# Side-chain substitutions in a nanobody designed against FliW

This site on the flagellar assembly factor FliW, from Paenibacillaceae, mixes hydrophobic side chains with acidic loops. A binder must cover the nonpolar surface while leaving charged and polar groups with water or other partners. Every structure and binding outcome described here is computed rather than measured.

Target sequence: MWIETAVLGRIEIAPEQVYLFPKGLPGFEEELRFAILPVEDTGFCYLQSLANAELAFVLINPFSIVPEYEFRLSEEDQLELGIEDQVIVYSIVTLREPFKRSTLNLLAPIVLSPATGSGRQVVLHHNDYGARHPLAAAGEGA

Starting nanobody: EVQLVESGGGVVQPGGSLRLSCVASRITFKMLIAAWYRQTPGNQRDWLATIPYNGEAYYADSVKGRFTVSRDNAKNTVYLQMNSLRPEDTALYYCRDNLRGYWGQGTLVTVSS

Backbone model:
Amino acid sequence: MWIETAVLGRIEIAPEQVYLFPKGLPGFEEELRFAILPVEDTGFCYLQSLANAELAFVLINPFSIVPEYEFRLSEEDQLELGIEDQVIVYSIVTLREPFKRSTLNLLAPIVLSPATGSGRQVVLHHNDYGARHPLAAAGEGA
Amino acid sequence: EVQLVESGGGVVQPGGSLRLSCVASRITFKMLIAAWYRQTPGNQRDWLATIPYNGEAYYADSVKGRFTVSRDNAKNTVYLQMNSLRPEDTALYYCRDNLRGYWGQGTLVTVSS
């Protein structure tokens, strides 16, 4: 299928790259469909709105920064996502100048269920993870 | 209610090896983000390793190069291979589902001469 993106122009994507967010994202509750667009060889990807070419988020695998990352996904979130035998976890990145000042949101990860094609941004309540965790080497030194 | 069950603990000499296993009590429960921890008396549980489903494994510096976490998704089992064991590795070892927060009851590893 074809989608419009502000960053990459008009691109063709596979249906498996599309996820339904039944409640959207906080602050973007009317954005219900997003595509995962890998950025070759970087460990980043885009979470691109299908309805709004100008709306995309930068994502990273949080385990690459905080390997002991953990959370307790509620039964409600598990049911809404249809969690079965796979889960994908991403953190939204806030890019800064210079890039080394960039942060990731460990407080509210993006959780995807490939089996159902569903996604949700989940807010954690049980630890000291922050919304602006340093992206660069500081995560290793903590 | 889901119970994680560790096994493979025991007594071993310094420099020896053990392989721990972790399985869920329900056959349909999958540990999607599995982790290993250990605890000595009077201390908090220490994180050792994490293996996300179909993901690359991650290790604490204290065990990197000596311990290997792996999974067999067909058997719904997560393993911790422990090599070059030292007396300071003596602890109660736990597995955990880091997606949902379920803990096992632990398996004791004793390293002594």
């Amino acid at each position: 299928m074809w989608i419009e993106t502000a960053v990459l122009g008009r691109i063709e994507i596979a249906p498996e790259q599309v996820y339904l967010f039944p409640k959207g994202l906080p602050g973007f509750e009317e954005e219900l469909r997003f595509a995962i667009l890998p950025v070759e060889d970087t460990g980043f990807c885009y979470l691109q709105s299908l309805a709004n070419a100008e709306l995309a988020f930068v994502l990273i695998n949080p385990f690459s920064i905080v390997p002991e990352y953990e959370f307790r996904l509620s039964e409600e979130d598990q049911l809404e996502l249809g969690i079965e035998d796979q889960v994908i976890v991403y953190s939204i990145v806030t890019l800064r100048e210079p890039f080394k000042r960039s942060t990731l949101n460990l407080l509210a990860p993006i959780v995807l269920s490939p089996a159902t094609g569903s996604g949700r941004q989940v807010v954690l309540h049980h630890n000291d993870y922050g919304a602006r965790h340093p992206l660069a080497a500081a995560g290793e030194g903590a | 209610e889901v119970q994680l069950v560790e096994s493979g603990g025991g007594v071993v000499q310094p420099g020896g090896s053990l392989r721990l296993s972790c399985v869920a009590s329900r056959i349909t429960f999958k540990m999607l983000i599995a982790a290993w921890y250990r605890q000595t008396p009077g201390n908090q549980r220490d994180w050792l390793a994490t293996i996300p489903y179909n993901g690359e494994a991650y290790y604490a510096d204290s065990v990197k190069g000596r311990f290997t976490v792996s999974r067999d998704n067909a058997k719904n089992t997560v393993y911790l291979q422990m090599n070059s064991l030292r007396p300071e590795d003596t602890a109660l070892y736990y597995c955990r589902d880091n997606l949902r927060g379920y803990w096992g009851q632990g398996t004791l590893v004793t390293v002594s001469s």

Numbering is sequential along each chain, not by an antibody scheme. All substitutions are in the binder. Each trial modifies the reference, the best design so far.

## Trial 1

Changing leucine 32 to tyrosine and tyrosine 58 to phenylalanine gives a far poorer predicted binder than the reference. Binder Leu32 originally lies against target Asp85, Gln86 and Val87, while binder Tyr58 hydrogen-bonds to target Asn61. Added bulk or the missing hydroxyl could be responsible, but the variant cannot be placed reliably.

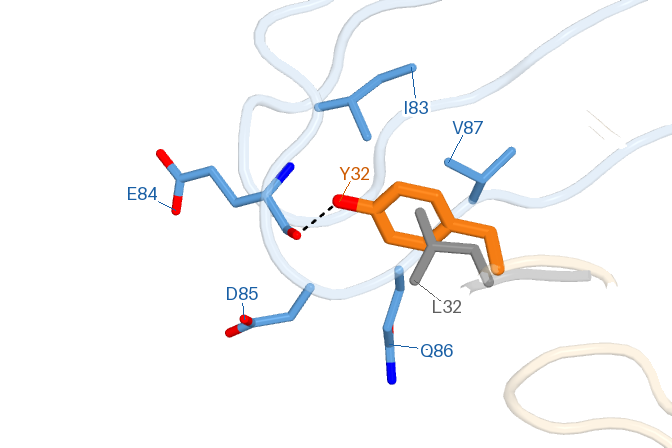
Leucine 32 to tyrosine beside target Asp85, Gln86 and Val87, with the old side chain gray, the new orange and target residues blue. Throughout, dashed lines are the polar contacts of just the one model drawn; a bond that most other predictions lack is treated as absent in the text.

## Trial 2

With tyrosine 58 to valine and arginine 96 to methionine, the variant is predicted to be much weaker. No dependable pose emerges. Valine probably cannot replace the ring against target Phe63, Ser64 and Pro67, and methionine cannot keep the salt bridge to target Glu70.

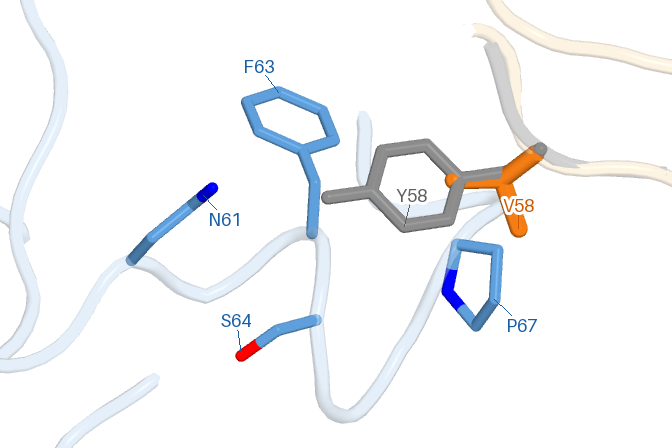
Tyrosine 58 to valine, overlaid on the earlier pose, near target Asn61, Phe63 and Pro67.

## Trial 3

Tyrosine 53 to valine, asparagine 98 to leucine and arginine 100 to serine tighten the predicted hold, and all carry forward. Binder residue 98 trades contact with target Glu70 and a backbone hydrogen bond to Phe71 for packing against Phe63. Binder residues 53 and 100 now only graze FliW, while binder Tyr37 gains a hydrogen bond to target Glu70. Better nonpolar burial may contribute, although no substitution is isolated.

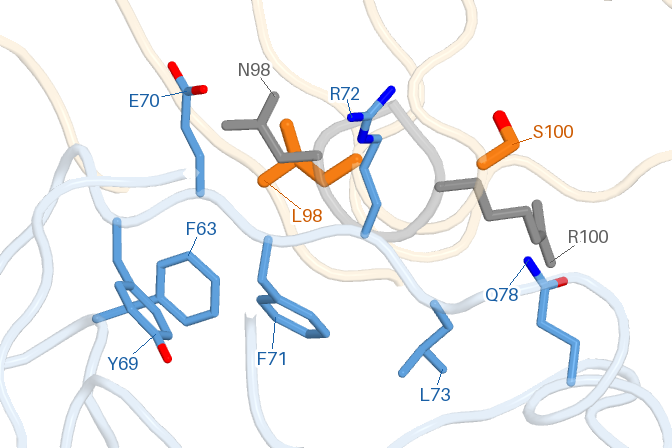
Asparagine 98 to leucine and arginine 100 to serine near target Phe63, Glu70 and Gln78.

## Trial 4

Leucine 32 to serine, glycine 101 to serine and tyrosine 102 to glutamate give tighter predicted binding and become the reference. In a shifted pose, binder Ser32 adds a hydrogen bond to the target Val87 backbone. Two previously marginal binder positions also engage: Ser101 hydrogen-bonds to target Glu70, and Glu102 pairs with target Arg72. These polar matches plausibly outweigh packing lost by binder Ile33.

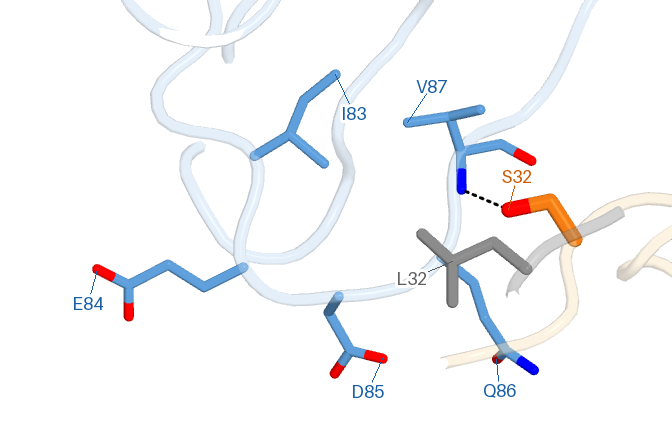
Leucine 32 to serine beside target Gln86 and Val87.

## Trial 5

Bearing phenylalanine 29 to leucine and proline 52 to isoleucine, the nanobody is predicted to bind more strongly, and both are kept. Neither old residue makes much contact, whereas Leu29 meets target Ile83 and Ile52 meets target Phe63. The branched aliphatic side chains appear to suit these hydrophobic partners.

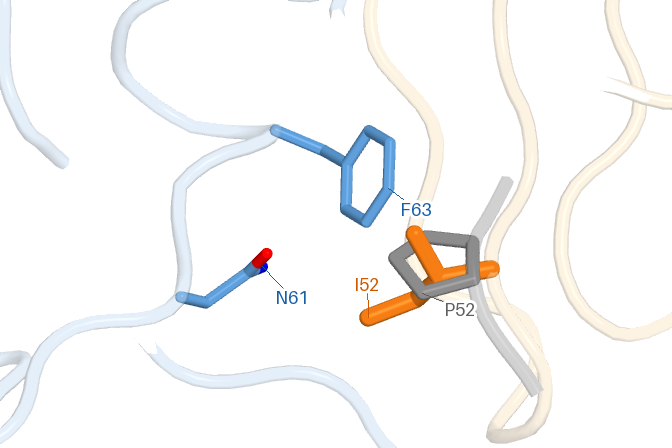
Proline 52 to isoleucine beside target Asn61 and Phe63.

## Trial 6

For leucine 29 to proline with leucine 99 to phenylalanine, predicted binding deteriorates sharply, so the reference stands. Binder Pro29 still touches target Ile83, but binder residue 99 moves from target Phe71 and Val89 to Leu73, Gln78, Ile83 and Val87. Binder Arg96 loses its salt bridge, suggesting an unfavorable loop rearrangement.

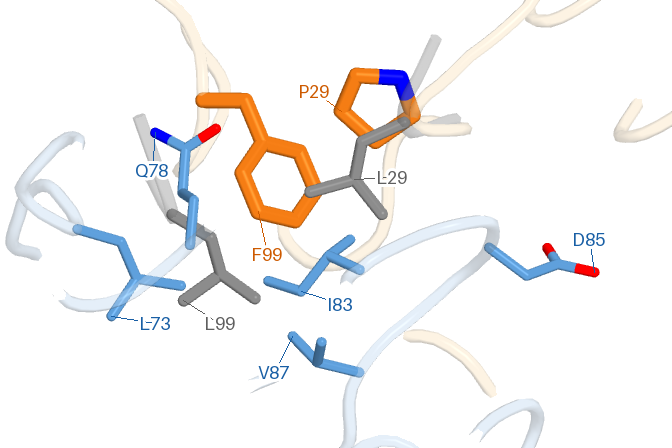
Leucine 99 to phenylalanine and leucine 29 to proline near target Leu73 and Ile83, with the old binder overlaid on the new pose.

## Trial 7

Relative to the reference, leucine 29 to tyrosine, valine 53 to phenylalanine and leucine 98 to lysine make a far poorer predicted binder. The new rings retain contact with target Ile83 and Gln86. Binder Lys98 gains a hydrogen bond to the target Glu68 backbone but abandons Phe63, possibly a poor exchange for nonpolar packing. None is kept.

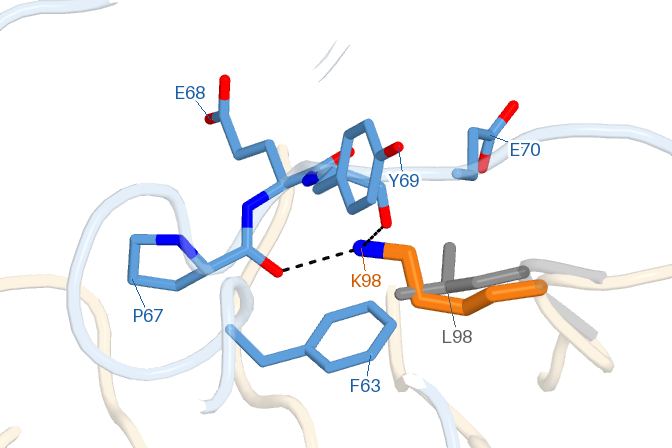
Leucine 98 to lysine near target Phe63, Glu68 and Glu70.

## Trial 8

The variant with arginine 96 to lysine and leucine 99 to isoleucine is a stronger predicted binder and becomes the reference. Binder Lys96 preserves the salt bridge to target Glu70. Binder Ile99 keeps target Phe71 and exchanges Val89 for Leu73, with which it forms a backbone hydrogen bond. Binder Ser101 also bonds to the target Phe71 backbone, suggesting better alignment of the two loops.

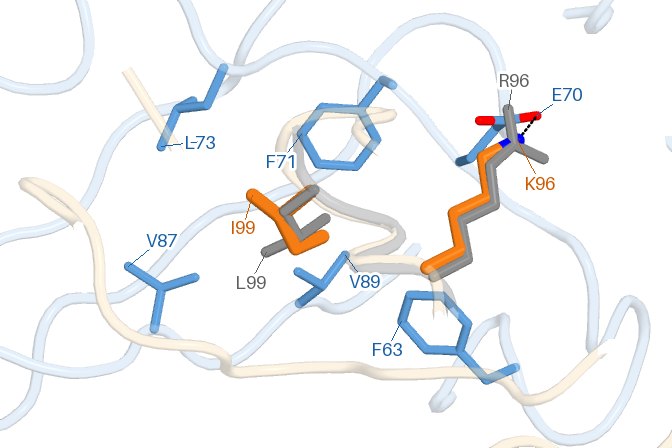
Leucine 99 to isoleucine and arginine 96 to lysine near target Glu70, Phe71 and Leu73.

## Trial 9

Tyrosine 58 to glutamate and leucine 98 to aspartate leave the predicted hold much looser and are dropped. Both original residues cover target Phe63. The variant's placement is uncertain, but carboxylates probably suit neither that ring nor its acidic surroundings.

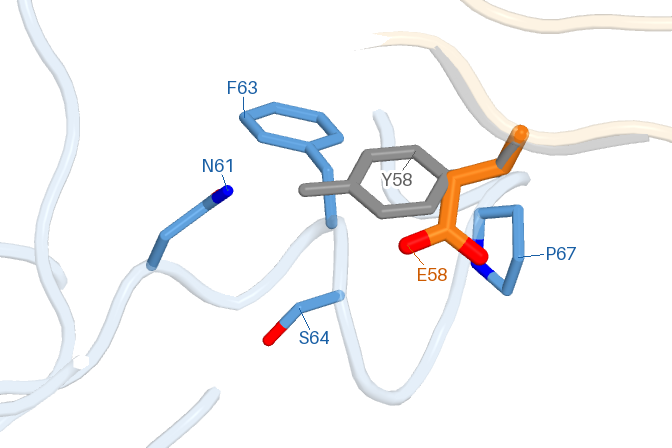
Tyrosine 58 to glutamate, overlaid on the earlier pose, near target Asn61 and Phe63.

## Trial 10

Serine 32 to arginine, valine 53 to isoleucine and glutamate 102 to leucine are expected to weaken binding greatly, so the reference remains. Binder Arg32 pairs with target Asp85 but forfeits serine's bond to the Val87 backbone. Binder Ile53 still meets target Gln86, while binder Leu102 cannot pair with target Arg72. The new salt bridge apparently fails to compensate.

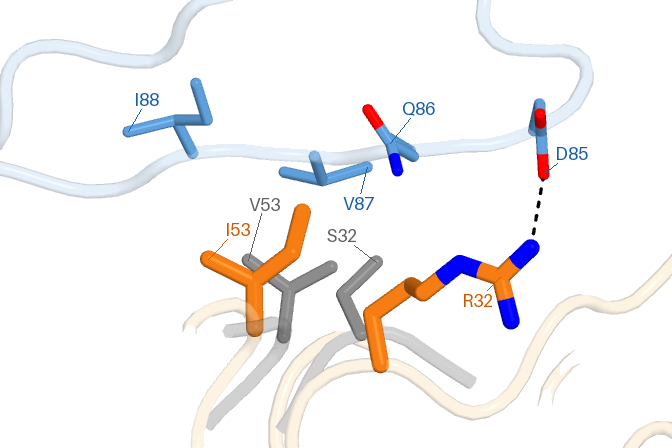
Serine 32 to arginine and valine 53 to isoleucine beside target Asp85, Gln86 and Val87.

## Trial 11

Bearing leucine 98 to isoleucine and serine 100 to alanine, the nanobody is predicted to bind far less strongly, and neither is retained. Binder residue 98 loses target Phe63 and its backbone bond to Phe71, while binder residue 100 loses its backbone bond to target Arg72. Even conservative substitutions may disturb this loop's geometry.

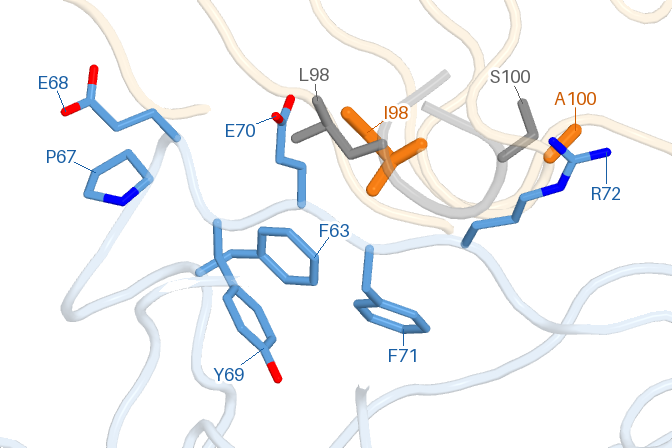
Leucine 98 to isoleucine and serine 100 to alanine near target Phe63, Phe71 and Arg72.

## Trial 12

For serine 32 to methionine with valine 53 to proline, computed binding falls steeply, leaving the reference unchanged. Binder Pro53 maintains contact with target Gln86, but binder Met32 loses serine's contacts with target Gln86 and Val87. Binder Met31 also loses its backbone hydrogen bond, suggesting a poorer fit for this loop.

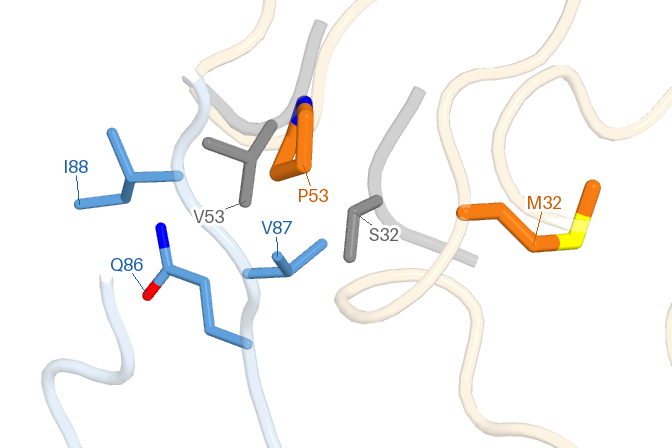
Valine 53 to proline and serine 32 to methionine beside target Gln86 and Val87.

## Trial 13

Leucine 98 to asparagine and isoleucine 99 to tryptophan make a much poorer predicted binder and are discarded. The backbone bond of binder residue 98 moves from target Phe71 to Leu73, and its Phe63 contact disappears. Binder Trp99 leaves target Phe71 and reaches Gln78 and Ile83, consistent with a loop slipping out of register.

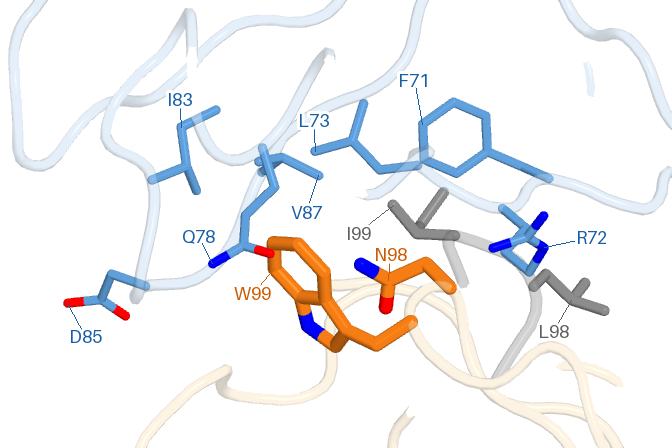
Isoleucine 99 to tryptophan and leucine 98 to asparagine near target Phe71, Leu73 and Ile83, with the old binder overlaid on the new pose.

## Trial 14

With serine 32 to aspartate, isoleucine 99 to valine and glutamate 102 to tyrosine, the variant is predicted to be far weaker and is not kept. Without a reliable pose, contacts cannot explain this. Possible costs include negative charge near target Asp85, less packing on Phe71 and Leu73, and no salt bridge to Arg72.

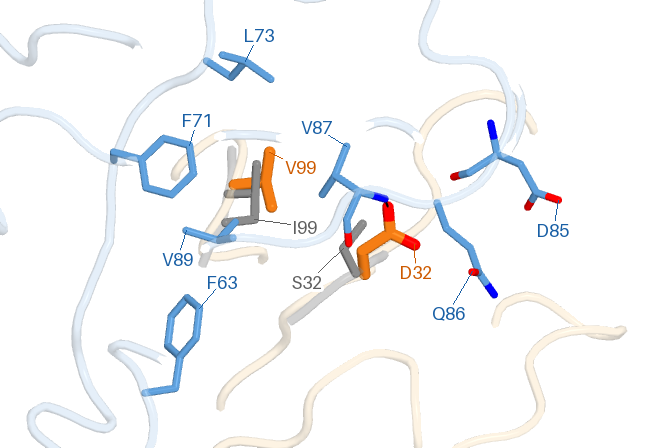
Isoleucine 99 to valine and serine 32 to aspartate near target Phe71, Leu73 and Asp85.

## Trial 15

Isoleucine 52 to phenylalanine, valine 53 to methionine and leucine 98 to valine leave the modelled hold much looser, and the reference stands. Binder Phe52 and Met53 retain target Phe63 and Gln86, respectively, but the pose shifts. Binder Val98 loses leucine's packing and backbone bond, and binder Leu29 leaves target Gln78 and Ile83. Together these losses may explain the decline.

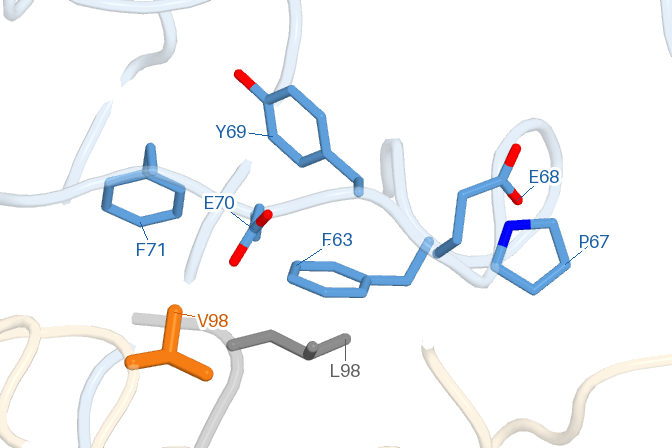
Leucine 98 to valine near target Phe63, Glu70 and Phe71.

## What the predictions favor

The best design comes from trial 8 and includes the substitutions of trials 3, 4 and 5. Its interface is confidently modelled, and its predicted binding is far better than that of the starting nanobody.

Final sequence: EVQLVESGGGVVQPGGSLRLSCVASRITLKMSIAAWYRQTPGNQRDWLATIIVNGEAYYADSVKGRFTVSRDNAKNTVYLQMNSLRPEDTALYYCKDLISSEWGQGTLVTVSS

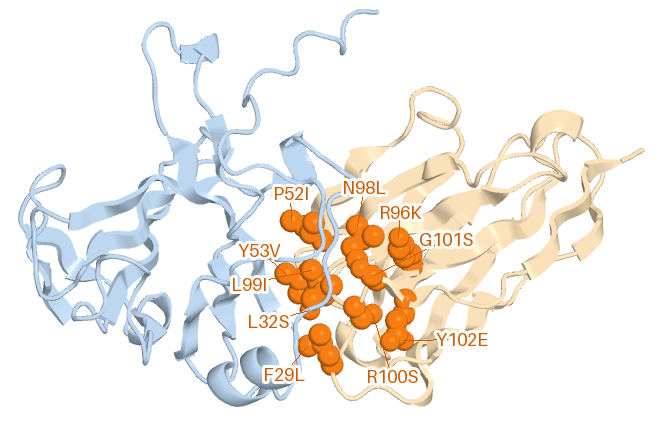
The final complex, with the target pale blue, the binder pale orange and side chains that differ from the start as orange spheres.

Because substitutions come in groups, preferences at single positions are inferences. The predictions favor aliphatic binder residues on the hydrophobic surface: Ile52 and Leu98 against target Phe63, Ile99 against target Phe71 and Leu73, and Leu29 against target Ile83. Binder Tyr58 supplies both a ring for target Phe63 and a hydrogen bond to Asn61, while binder Tyr37 and Trp47 cover target Glu68.

They also favor small serines at binder positions 32, 100 and 101, with backbone pairing between binder residues 98 and 99 and target Phe71 and Leu73. Charges are matched locally, binder Lys96 with target Glu70 and binder Glu102 with target Arg72.

The predictions disfavor combinations that place bulk or charge at binder position 32, put aromatics at 99, or replace Tyr58, Leu98 or Glu102. At position 98, even the isoleucine and valine variants fare poorly, suggesting that shape matters as well as hydrophobicity.